User: The target is the bacterial cell division protein ZapA: MDNSTPEKQQVRVTILSRPYTLLTSGDPGEVEQVAASVDELMLSIASKAPNADSTRIAVLACLHLADKLRAIERDLNQLKERVDRKSEEFAGMLEQIIEGAGERS
The starting nanobody is: ELQLVESGGGLVQAGGSLTVSCAASGRIPSSWRVGWSRQAPGKERELVAVILRDGKILMADTVKGRFTISRDNAKNTLYLQMNSLKPEDTAMYYCAAKTYYGNPRQYWGQGTQVTVSG

Model: Every structure and outcome here is a computed prediction, not a laboratory measurement.

User: Numbering each chain sequentially, what do R53Q in the nanobody's CDR2 and P104A in its CDR3 do?

Model: The starting design has no reliable placement on ZapA, so neither old residue has known contacts. The variant scores below it and is also unplaced, leaving no structural explanation.

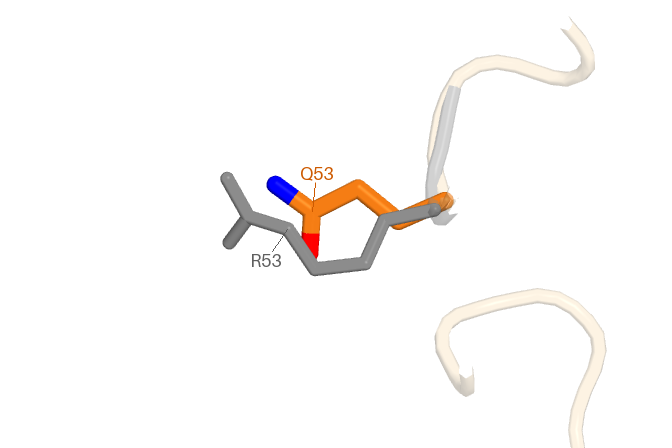
R53Q, with the old binder laid onto the new pose (old side chain gray, new orange); target residues, otherwise blue, are too distant to draw. Each close-up shows one of several predicted models, with close polar atoms joined by dashes; a bond that most other predictions lack is treated as absent in the text.

User: What about K98Y in CDR3?

Model: What binder K98 touches at the start is uncertain. Replacing its positive charge with an aromatic ring is expected to reduce affinity, and no trustworthy pose shows why.

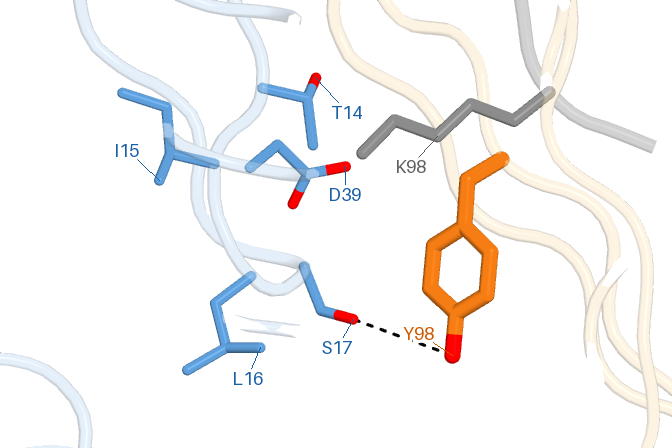
K98Y beside target T14, I15, L16, S17 and D39.

User: And M59F in CDR2 with N103H in CDR3?

Model: Neither old residue has an assignable partner. The pair underperforms the start in silico, and the two effects cannot be separated.

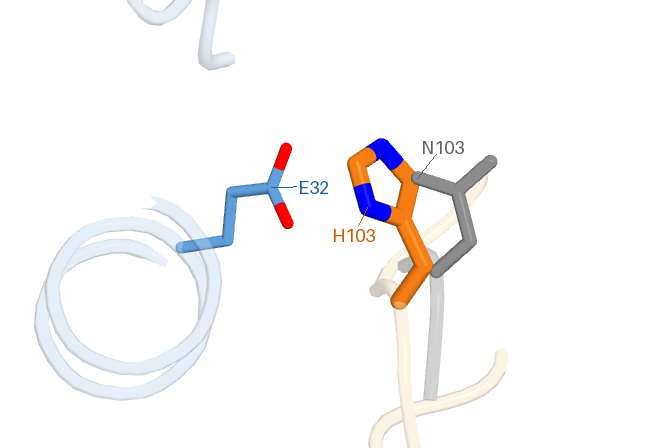
N103H near target E32, with the old binder laid onto the new pose.

User: How do R53Y and M59G, both in CDR2, fare?

Model: The original contacts are again unknown. Together these changes are predicted to diminish binding relative to the start, with the pose still unresolved.

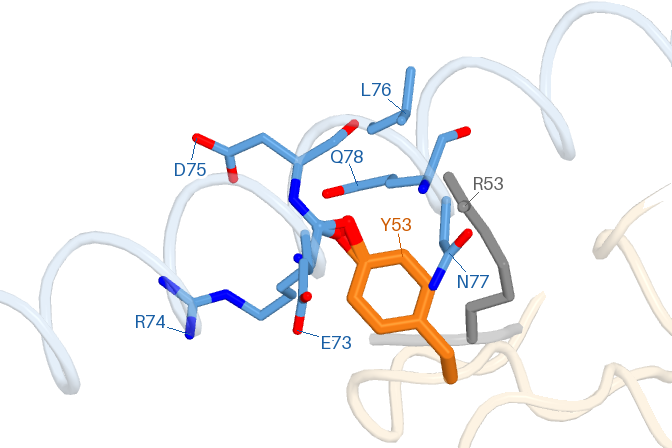
R53Y and target residues E73 to Q78, with the old binder overlaid on the new pose.

User: What happens with R33N in CDR1 and Y100P in CDR3?

Model: Neither starting side chain can be located against the target. The variant scores below the start. Proline might distort the loop, but no dependable contacts support that guess.

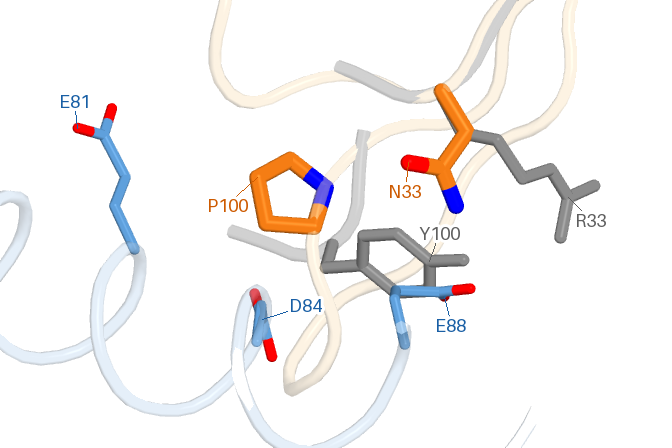
Y100P and R33N near target E81, D84 and E88, with the old binder laid onto the new pose.

User: And P104Y alone?

Model: Binder P104 has no established contacts. Tyrosine here is expected to reduce affinity, so the start remains the best design so far. The placement stays uncertain, and simply removing proline appears insufficient.

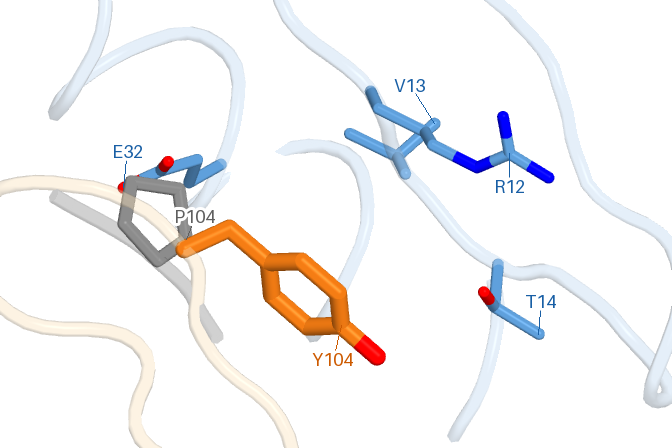
P104Y with target R12, V13, T14 and E32, the old binder overlaid on the new pose.

User: What about R53N in CDR2 with Y101S in CDR3?

Model: Neither binder R53 nor Y101 has a known partner in the starting design. Swapping both for smaller polar residues gives a variant that underperforms the start in silico and is not kept. Its position on the target is also unclear, so contacts cannot explain the result.

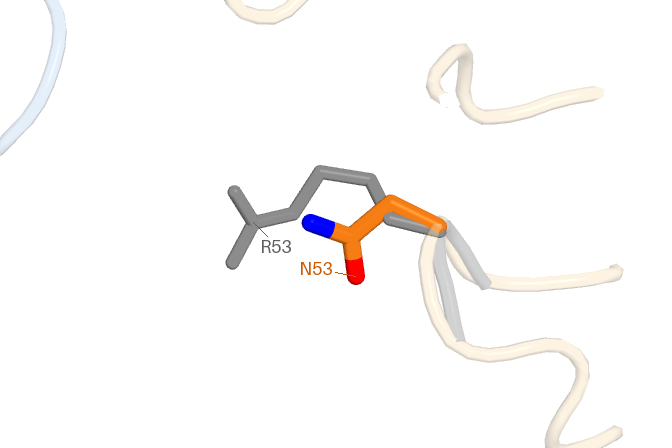
R53N, with the old binder laid onto the new pose and no target residue near enough to draw.

User: What does P104S do?

Model: It replaces the unplaced CDR3 proline with a small polar residue. This variant outperforms the start in silico and becomes the best design so far. It has a credible pose, with binder S104 resting against target strand residues V13 and T14 and hydrogen bonding to T14. Since tyrosine does not help, nor does alanine alongside R53Q, the likely advantage is a hydroxyl on a side chain short enough to fit beside the strand.

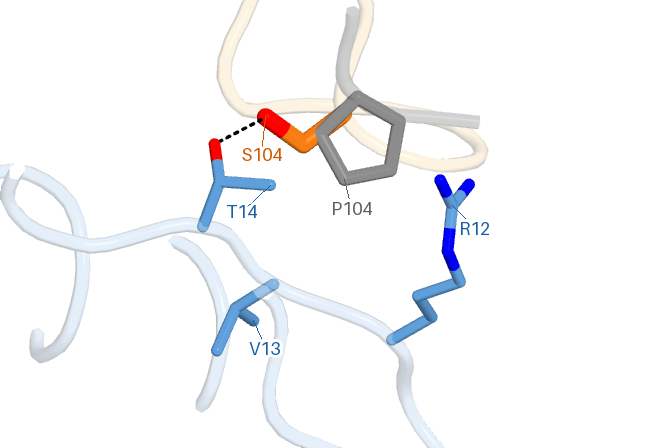
P104S beside target R12, V13 and T14.

User: With S104 carried forward, what about M59F and Y100L?

Model: Binder M59 only grazes target S47, whereas binder Y100 lies against target helix residues A36 and D39 and hydrogen bonds to D39. The variant scores far below the best design so far and loses its defined pose. Leucine cannot make tyrosine's hydrogen bond, a plausible cause, although M59F may contribute.

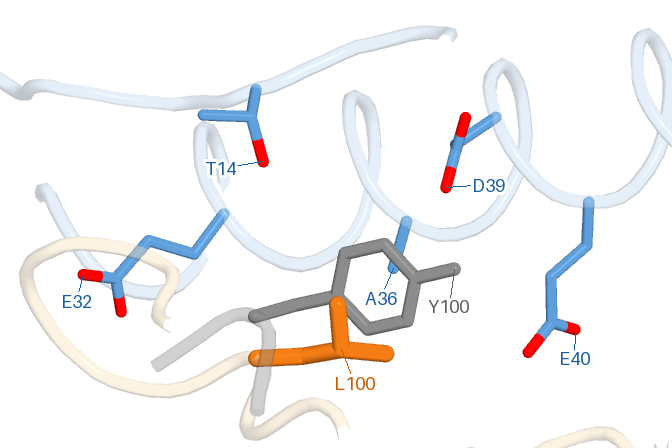
Y100L with target T14, E32, A36, D39 and E40, the variant laid onto the earlier design's pose.

User: How about Q106E in CDR3?

Model: Binder Q106 makes no consistent contact with the target. The change is predicted to boost binding and is kept. E106 meets target loop residue S17 and hydrogen bonds to it, perhaps because a carboxylate is a stronger acceptor than an amide. Elsewhere, binder D61 gains a backbone-to-backbone hydrogen bond with target S47, and binder K98 trades a hydrogen bond to target T14 for packing against it.

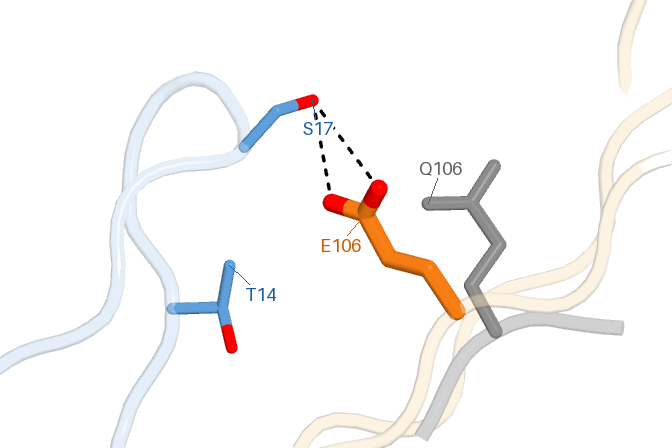
Q106E beside target T14 and S17.

User: What does R53Q do alone, on the design carrying S104 and E106?

Model: Binder R53 lies along target A36 and E40, hydrogen bonds to target Q33, and forms both a salt bridge and a backbone hydrogen bond with E40. Glutamine is expected to reduce affinity sharply. No reliable pose remains, probably because the shorter, neutral side chain cannot pair charges with this acidic helix.

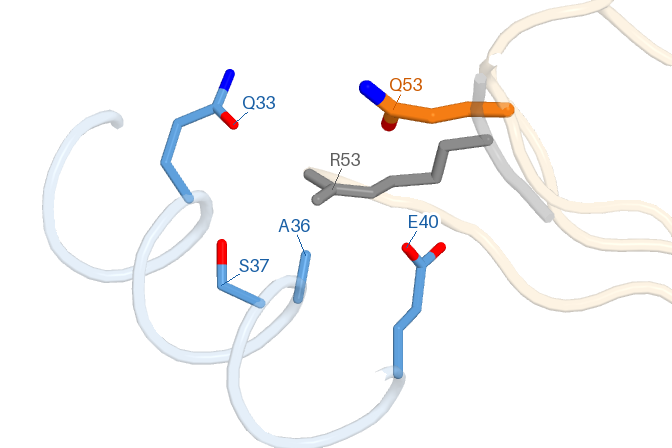
R53Q with target Q33, A36, S37 and E40, the variant overlaid on the earlier design's pose.

User: And L52Y, next door in CDR2?

Model: Binder L52 sits against target E40. The variant underperforms in silico by a wide margin and cannot be placed with confidence. The larger ring may not fit so close to the helix.

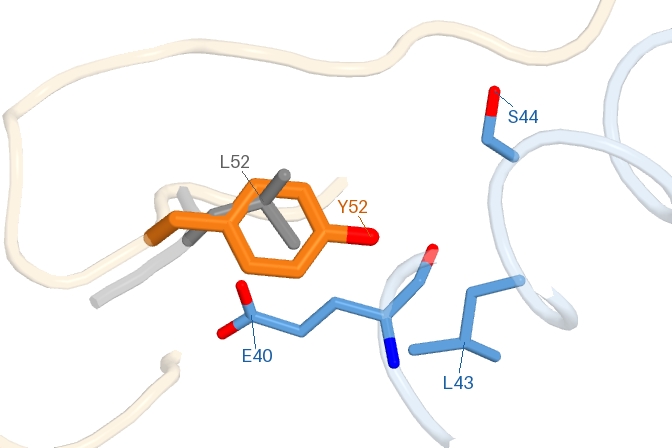
L52Y with target E40, L43 and S44, the variant laid onto the earlier design's pose.

User: What about L52K together with E106Y?

Model: These replace the leucine touching target E40 and the glutamate bonded to target S17. The pair is predicted to diminish binding greatly, and the pose becomes indeterminate. Lost leucine packing or a lost carboxylate could each be responsible; adding a positive charge near E40 does not rescue this combination.

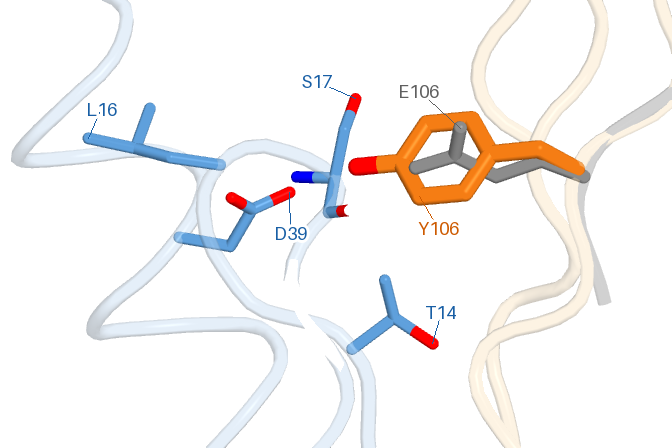
E106Y with target T14, L16, S17 and D39, the variant overlaid on the earlier design's pose.

User: How do K98S and Y101K in CDR3 compare?

Model: Binder K98 forms a salt bridge with target D39, touches target T14 and hydrogen bonds to its backbone. Binder Y101 covers target E32 and Q33. The variant scores about level with the best design so far and is not kept.

S98 has no lasting contact, and K101 just brushes target E32. Binder T62 and N103 gain packing against target P50 and R12, respectively, and binder S104 bonds to the T14 backbone. Binder R53 loses its packing against target A36 and E40 and its backbone bond to E40. Gains may offset losses, and the K98 salt bridge seems dispensable.

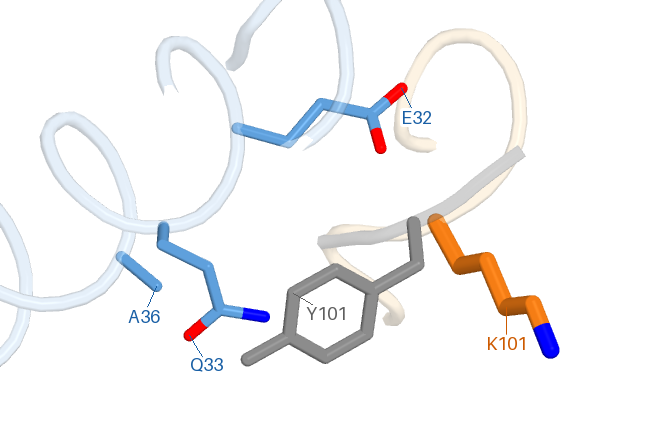
Y101K beside target E32, Q33 and A36.

User: What about R33S with Y101F?

Model: Binder R33 forms a salt bridge with target D39 and leans on target L43, while binder Y101 rests on target E32 and Q33. The variant scores above the best design so far and takes its place.

S33 makes no stable contact, and F101 keeps the ring's packing, suggesting the hydroxyl is unnecessary. Binder framework residues L47 and T62 now reach target L43 and P50, respectively, and binder S104 bonds to the backbone of target T14. Binder R53 loses the same contacts as in the previous variant. Neither change can be credited alone.

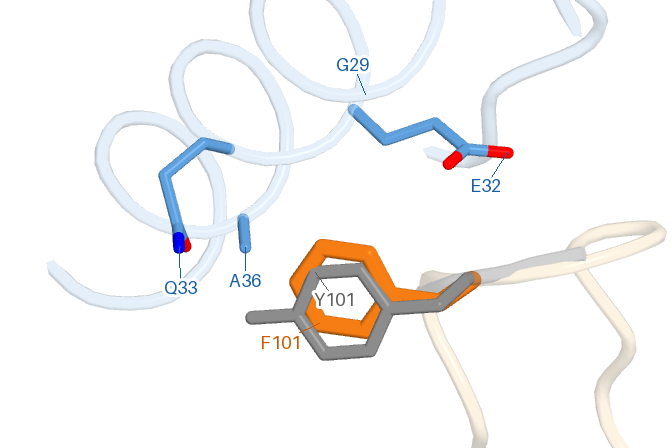
Y101F beside target G29, E32, Q33 and A36.

User: From there, what do S33R and K98L do?

Model: Binder S33 has no steady partner, while binder K98 engages target T14 and D39. The pair is expected to enhance affinity and is carried forward. Restored R33 regains the D39 salt bridge and its contact with target L43. L98 still lies against T14 but lacks lysine's polar bonds, and binder E106 loses packing against T14. Possibly one positive partner is enough for D39, leaving position 98 free for nonpolar packing, but neither change is isolated.

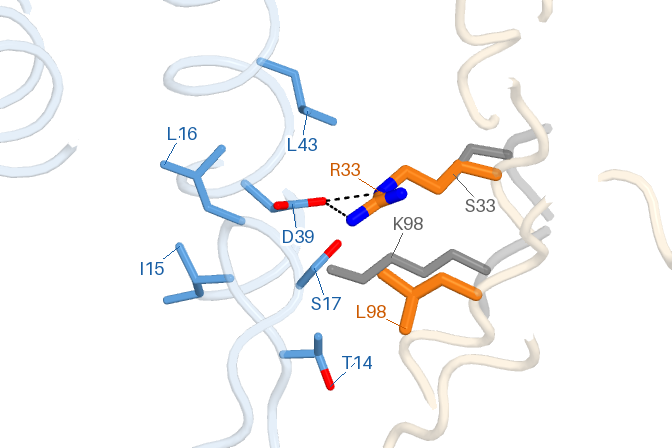
K98L and S33R with target T14, I15, L16, S17, D39 and L43.

User: Which design is best overall?

Model: That last variant, carrying K98L, Y101F, P104S and Q106E, scores far above the start and has a confidently modelled interface.

Its sequence is: ELQLVESGGGLVQAGGSLTVSCAASGRIPSSWRVGWSRQAPGKERELVAVILRDGKILMADTVKGRFTISRDNAKNTLYLQMNSLKPEDTAMYYCAALTYFGNSREYWGQGTQVTVSG

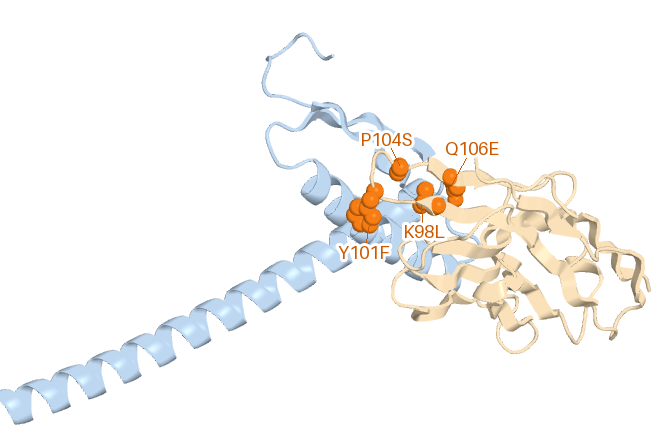
The whole final complex, with the target pale blue, the binder pale orange and side chains that differ from the start as orange spheres.

User: What does this target want from a binder?

Model: The predictions favor a CDR3 that spans the target's strand and neighboring helix. Along the strand, they favor a small hydroxyl side chain at binder position 104, where serine pairs backbones with target R12 and hydrogen bonds to target T14. Binder N103 also bonds to the R12 backbone, leucine at 98 rests on T14, and glutamate at 106 bonds to target S17.

On the acidic helix, they favor arginines and aromatic rings. Binder R53 pairs with target E40, and binder R33 with target D39, although R33 appears less essential. Binder Y100 hydrogen bonds to D39, and binder F101 covers target E32 and Q33. Binder leucines 47, 52 and 58 pack along the target helix from E40 to S47, while framework D61 and T62 reach target S47 and P50.

The predictions argue against proline or tyrosine at binder position 104, glutamine at 53 and tyrosine at 52. Replacing binder Y100 also looks risky, though that evidence comes only from paired changes.